Scientist: What is the target, and which part of it concerns us?

Colleague: It is an IS200-like transposase from Methylophaga. The site comprises several beta strands and their neighbouring loops.

Scientist: Here is the target sequence: MARLPRLVLPDQPLHIMHRGNNRQNIFENEEDMARILDDIAESRAKTDCQLHAYVVMTNHLHLLLSLKDKHELTVFMQSMTNRYVRYFNASRKRTGTIWENQWGQSV

And the starting binder, a nanobody: QVQLQESGGGLVQAGGSLRLSCAASGSVSNFVFLGWYRQAPGKQRELVAVIFGRKIVSADSVKGRFTISRDNAKNTVYLQMDSLRPEDTAVYYCNAASEEDEDEFYWGQGTQVTVSS

Colleague: Numbering runs sequentially along each chain, without an antibody scheme. All structures and binding outcomes here are computed, and none has been checked by experiment.

Scientist: We begin with F33Y+E99I, in the binder's CDR1 and CDR3 loops. Is that favourable or unfavourable for binding?

Colleague: Neither; it is predicted to be neutral. Both start and variant lack a reliable placement on the target, so there are no contacts to compare. The start remains our baseline, the best design so far.

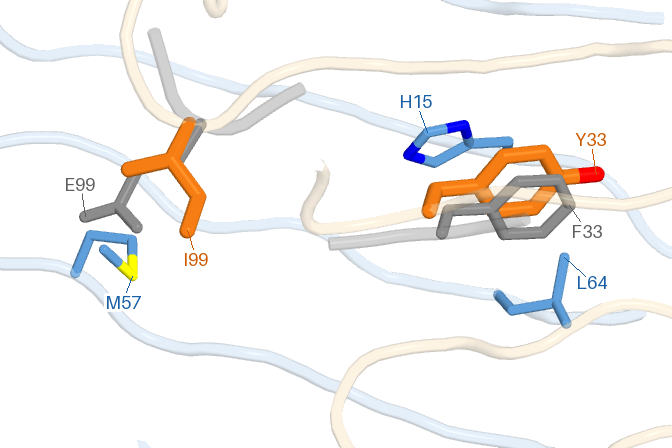
F33Y+E99I near target His15, Met57 and Leu64, with old side chains gray, new ones orange and target residues blue. Here and below, any dashes link polar atoms that lie close in one sampled model; the discussion ignores those that don't recur across predictions.

Scientist: I only want replacements that improve binding. Does G53P+A97I, in CDR2 and CDR3, qualify?

Colleague: It doesn't; predicted binding goes down. The pose is still uncertain, so contacts cannot say why.

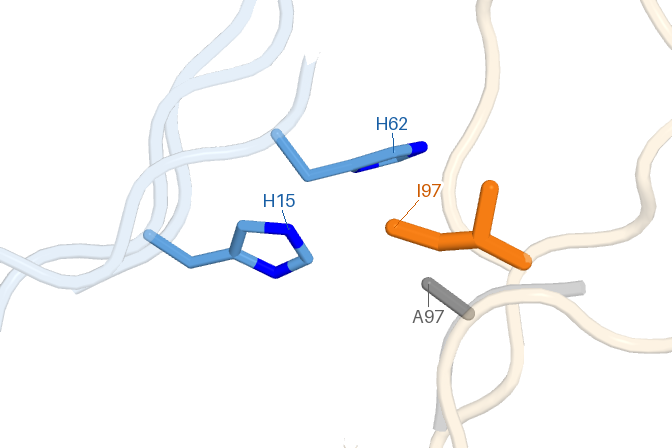
A97I beside target His15 and His62.

Scientist: What about G53D+N95D, in the same loops? Worth it?

Colleague: Probably not; binding is predicted to fall. Again there is no trustworthy pose to interpret, and the baseline stands.

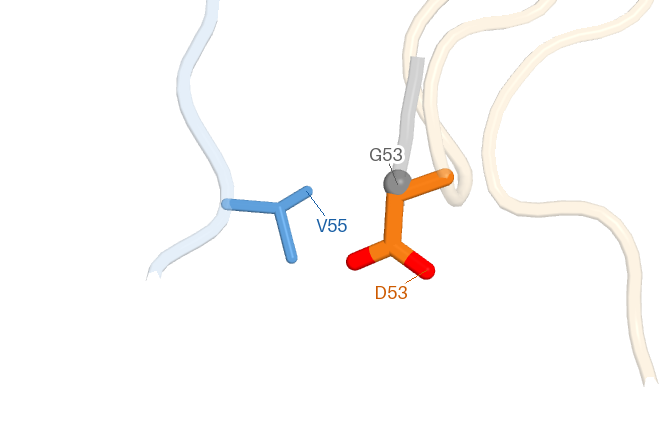
G53D beside target Val55.

Scientist: Do the prospects for binding survive F52L+V57W, both in CDR2?

Colleague: Yes, and predicted binding improves greatly, making this the baseline. A definite pose emerges: binder Leu52 lies against target Ala53, Tyr54, Val55 and His62, while binder Trp57 covers target Pro13, His52 and Leu64. Leucine may fit the strands better than a rigid ring, and tryptophan offers a broad nonpolar face, but this round cannot separate their contributions.

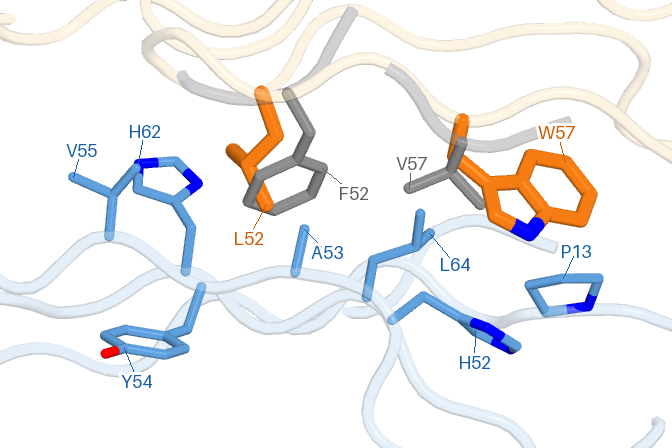
F52L+V57W among target Pro13, His52, Ala53, Tyr54, Val55, His62 and Leu64.

Scientist: L52F+G53L changes that leucine and its neighbour, which grazes target Val55. Would you expect it to destabilise the complex?

Colleague: Yes, severe destabilisation is predicted, and the pose becomes uncertain. The larger side chains may crowd the strands. Binder Trp57 is still present, so it apparently cannot hold the interface alone.

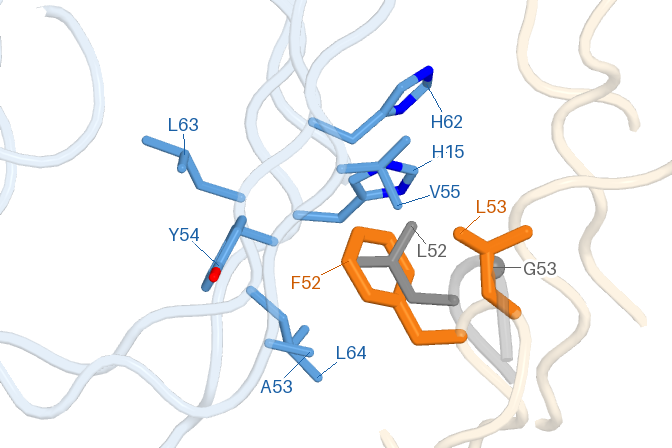
L52F+G53L with target His15, Ala53, Tyr54, Val55, His62, Leu63 and Leu64.

Scientist: Binder Phe33 touches target His15. Binder Asp103 touches target Met17, forms a salt bridge with Arg19 and sits near the target's like-charged Glu100. Is F33L+D103L favourable or unfavourable?

Colleague: It looks neutral in the prediction, so the baseline stays. Leu33 keeps the His15 contact, and Leu103 rests on Met17 and Arg19. Binder Asp101 gains a salt bridge to target Arg23 and a hydrogen bond to Asn59, while binder Gln44 and Val50 lose their packing against target Leu7 and Leu64, respectively. Gains and losses may cancel.

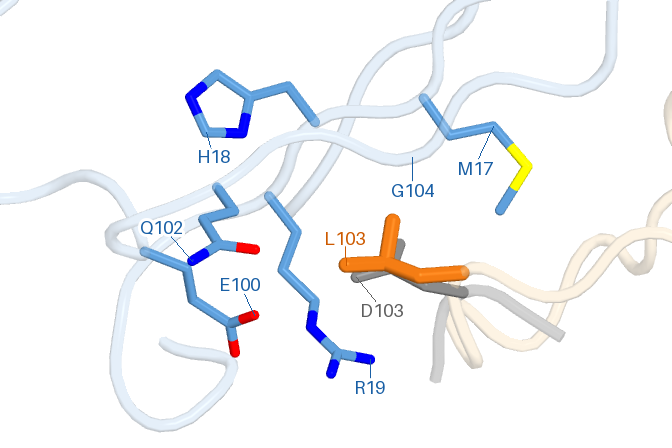
D103L with target Met17, His18, Arg19, Glu100, Gln102 and Gly104.

Scientist: V50N+D103Y replaces that same aspartate and the CDR2 valine resting on target Leu64. Does it qualify as an improvement?

Colleague: It doesn't; predicted binding drops sharply, with no dependable pose. A polar amide may suit Leu64 poorly, or tyrosine may be too bulky. Losing the salt bridge seems an insufficient explanation, since the previous round tolerates that.

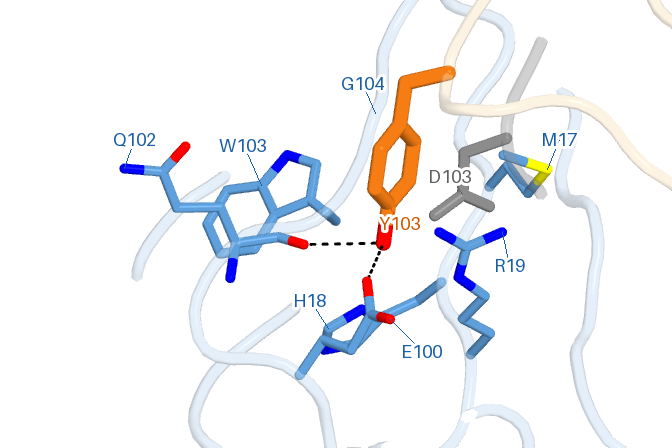
D103Y with target Met17, His18, Arg19, Glu100, Gln102, Trp103 and Gly104.

Scientist: Binder Leu52 sits on target Ala53, Tyr54, Val55 and His62. Is L52V alone worth making?

Colleague: Probably not; weaker binding is predicted. Valine keeps target Ala53 and Tyr54 and picks up Leu64, but loses Val55 and His62. Binder Val50 also loses its packing against Leu64. The shorter side chain probably cannot span the patch.

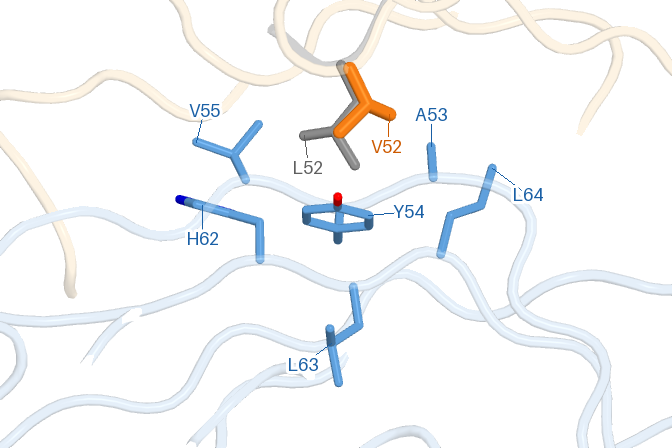
L52V with target Ala53, Tyr54, Val55, His62, Leu63 and Leu64.

Scientist: Does binding survive F33L+L52I, which changes the ring on target His15 and that same leucine?

Colleague: No, it is predicted to weaken greatly, and the placement becomes unreliable. F33L is tolerated alongside D103L, so suspicion falls on isoleucine. Like valine, it branches close to the backbone, which may be the wrong shape here.

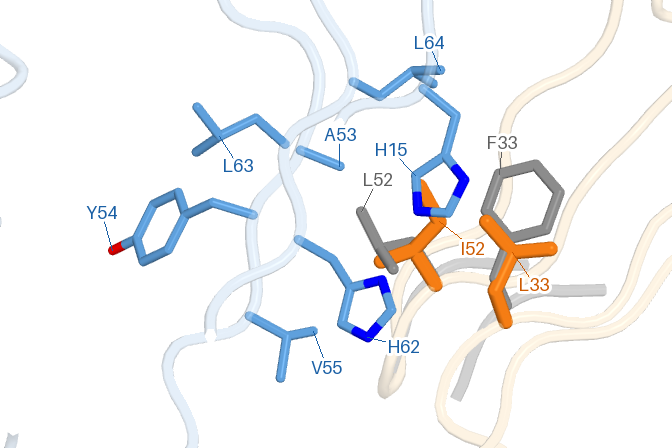
F33L+L52I with target His15, Ala53, Tyr54, Val55, His62, Leu63 and Leu64.

Scientist: In CDR3, Ala97 only brushes target His15 and His62, while Glu102 forms salt bridges with target Arg19 and Arg23. Would A97I+E102P destabilise the complex?

Colleague: No, it is predicted to stabilise it, and both replacements enter the baseline. Ile97 lies against target His15 and Met17, and Pro102 against Met17 and His60. Binder Asp101 takes over the arginine salt bridges. Binder Tyr37 loses a hydrogen bond to target Ser106, and binder Gln44 and Val50 lose their packing, but added nonpolar contact with charge pairing preserved plausibly outweighs that.

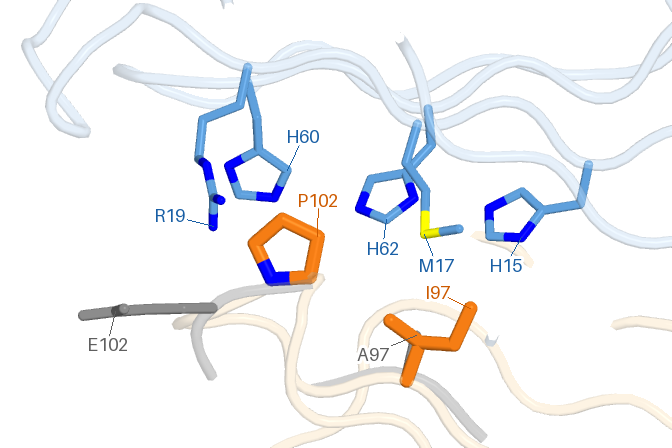
A97I+E102P with target His15, Met17, Arg19, His60 and His62, the old binder overlaid on the new pose.

Scientist: F33G+L52D changes the binder's contacts with target His15 and the patch around Val55. Favourable or unfavourable?

Colleague: Strongly unfavourable in the prediction, with no credible pose. Glycine removes the ring, and aspartate would put a charge against a largely nonpolar surface. Either could be responsible.

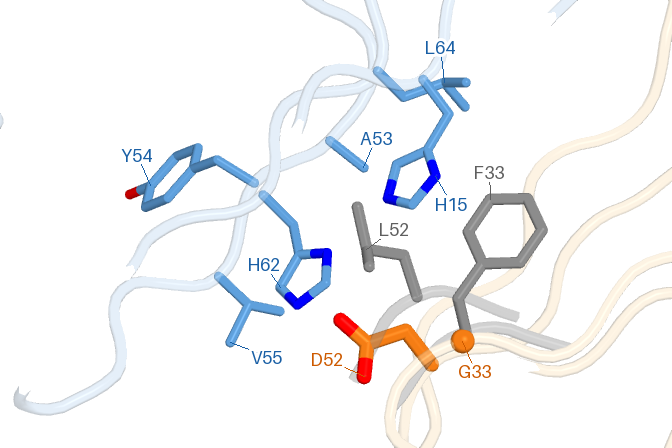
F33G+L52D overlaid on the earlier pose, with target His15, Ala53, Tyr54, Val55, His62 and Leu64.

Scientist: L52Y+D101S replaces the leucine on that patch and the aspartate paired with target Arg19 and Arg23. Does it make the cut?

Colleague: It doesn't; computed binding falls steeply and the pose is unresolved. Tyrosine may crowd the strands, and serine cannot supply the negative charge, though their effects are not separated.

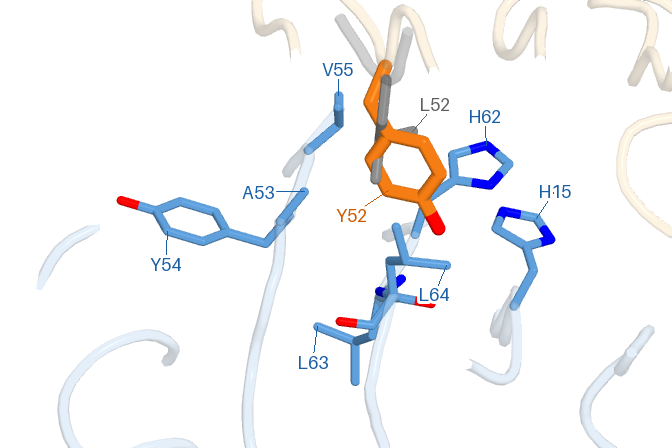
L52Y with target His15, Ala53, Tyr54, Val55, His62, Leu63 and Leu64.

Scientist: Binder Phe33 still touches target His15, while Phe105 in CDR3 has no consistent target contact. Is F33Y+F105E worth it?

Colleague: Probably, yes. A gain in binding is predicted, and this becomes the baseline. Tyr33 stays on His15, Glu105 finds no regular partner, and binder Ile97 loses its contact with target Met17. Those contacts don't explain the gain, and neither replacement can take sole credit.

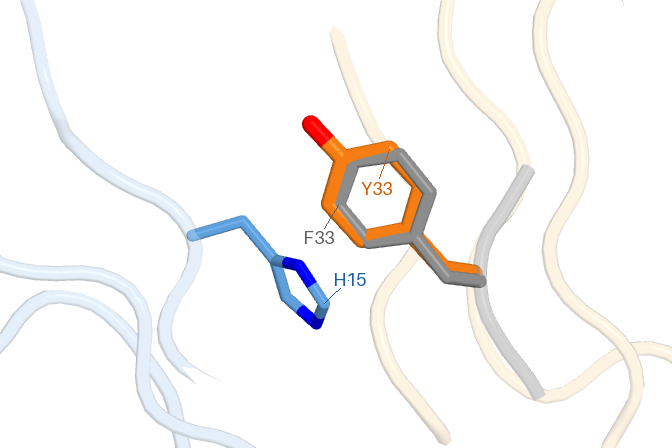
F33Y beside target His15.

Scientist: Y33H+D101F replaces that tyrosine on target His15 and the aspartate now paired only with target Arg23. Does binding come through intact?

Colleague: No, a large loss is predicted, leaving the placement in doubt. Phenylalanine cannot form the salt bridge, and the smaller, more polar histidine may cover His15 less well. Either or both may matter.

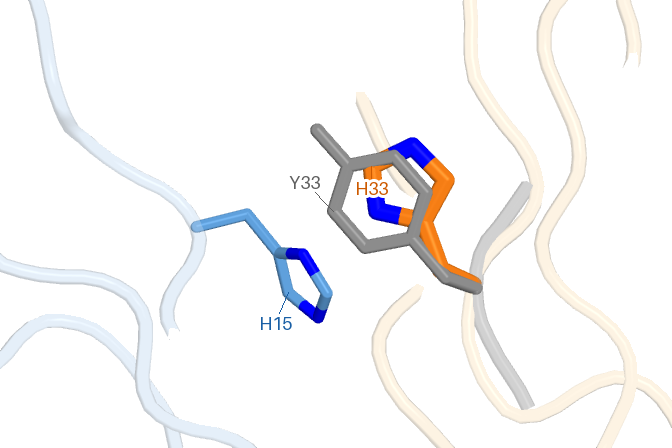
Y33H overlaid on the earlier pose, beside target His15.

Scientist: Binder Gly53 skims target Val55, and binder Glu99 rests on target Met57. Would you expect G53F+E99H to destabilise the complex?

Colleague: Yes, the modelled complex is less stable. Phe53 lies against Val55 and His99 keeps Met57, so the contacts offer no clear cause. Every variant replacing Gly53 fares worse, hinting that its small size or flexibility matters, but each carries another replacement too.

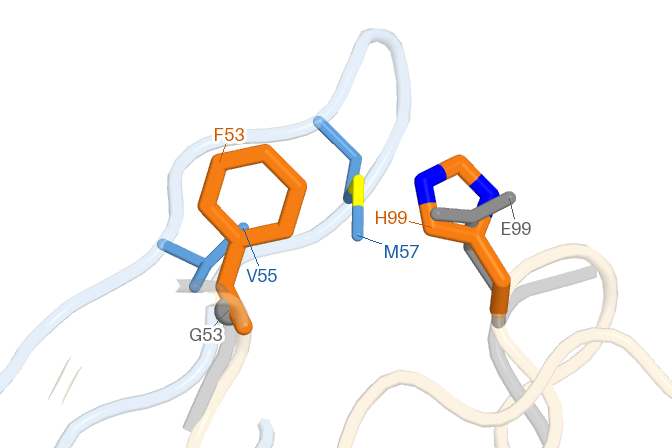
G53F+E99H with target Val55 and Met57.

Scientist: Binder Val50 now makes only glancing contact with target Leu64. Is V50A favourable or unfavourable?

Colleague: Favourable for predicted binding, so it joins the baseline. Ala50 also just grazes Leu64, but binder Leu52 gains packing against target Leu63 and Leu64. Trimming the valine may let that leucine settle closer.

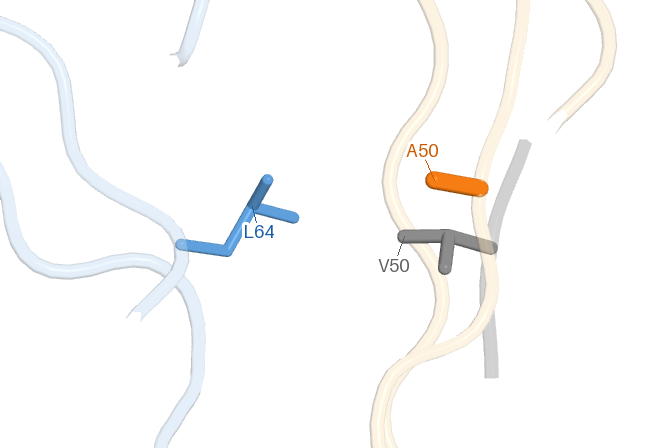
V50A beside target Leu64.

Scientist: Which design is best overall?

Colleague: The one carrying F33Y+V50A+F52L+V57W+A97I+E102P+F105E. It has a confidently modelled interface and is predicted to bind far better than the start.

Its sequence is: QVQLQESGGGLVQAGGSLRLSCAASGSVSNFVYLGWYRQAPGKQRELVAAILGRKIWSADSVKGRFTISRDNAKNTVYLQMDSLRPEDTAVYYCNAISEEDPDEEYWGQGTQVTVSS

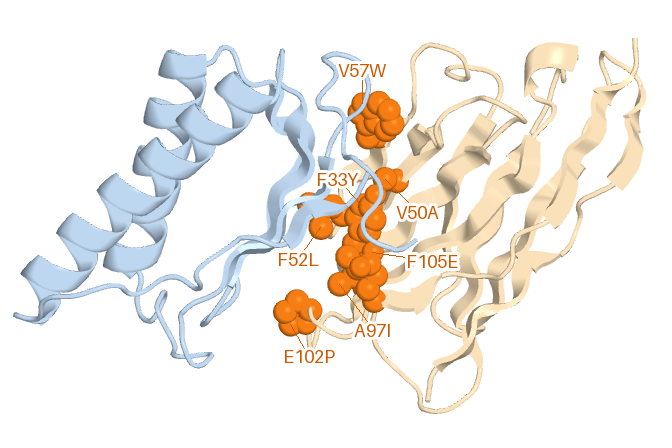
The whole final complex, with the target pale blue, the binder pale orange and side chains that differ from the start as orange spheres.

Scientist: What does this target want from a binder?

Colleague: The predictions favour a closely fitted nonpolar centre in CDR2. Binder Leu52 spans target Ala53 to Val55 and His62 to Leu64, while the broad ring of binder Trp57 covers target Pro13, His52 and Leu64. Small residues suit the nearby binder positions: alanine at 50 and probably glycine at 53.

Around that centre, they favour binder Tyr33 and Ile97 against target His15, and binder Pro102 against target Met17 and His60, although each arrives in a paired replacement. An acidic CDR3 residue consistently meets target Arg19 or Arg23; in the final design, binder Asp103 pairs with both.

Above all, the predictions argue against replacing binder Leu52. Valine is worse by itself, and variants with isoleucine, phenylalanine, tyrosine or aspartate are far worse, though these include other changes. With the same caveat, avoid asparagine at binder position 50, glycine or histidine at 33, tyrosine at 103, and removing the charge at 101.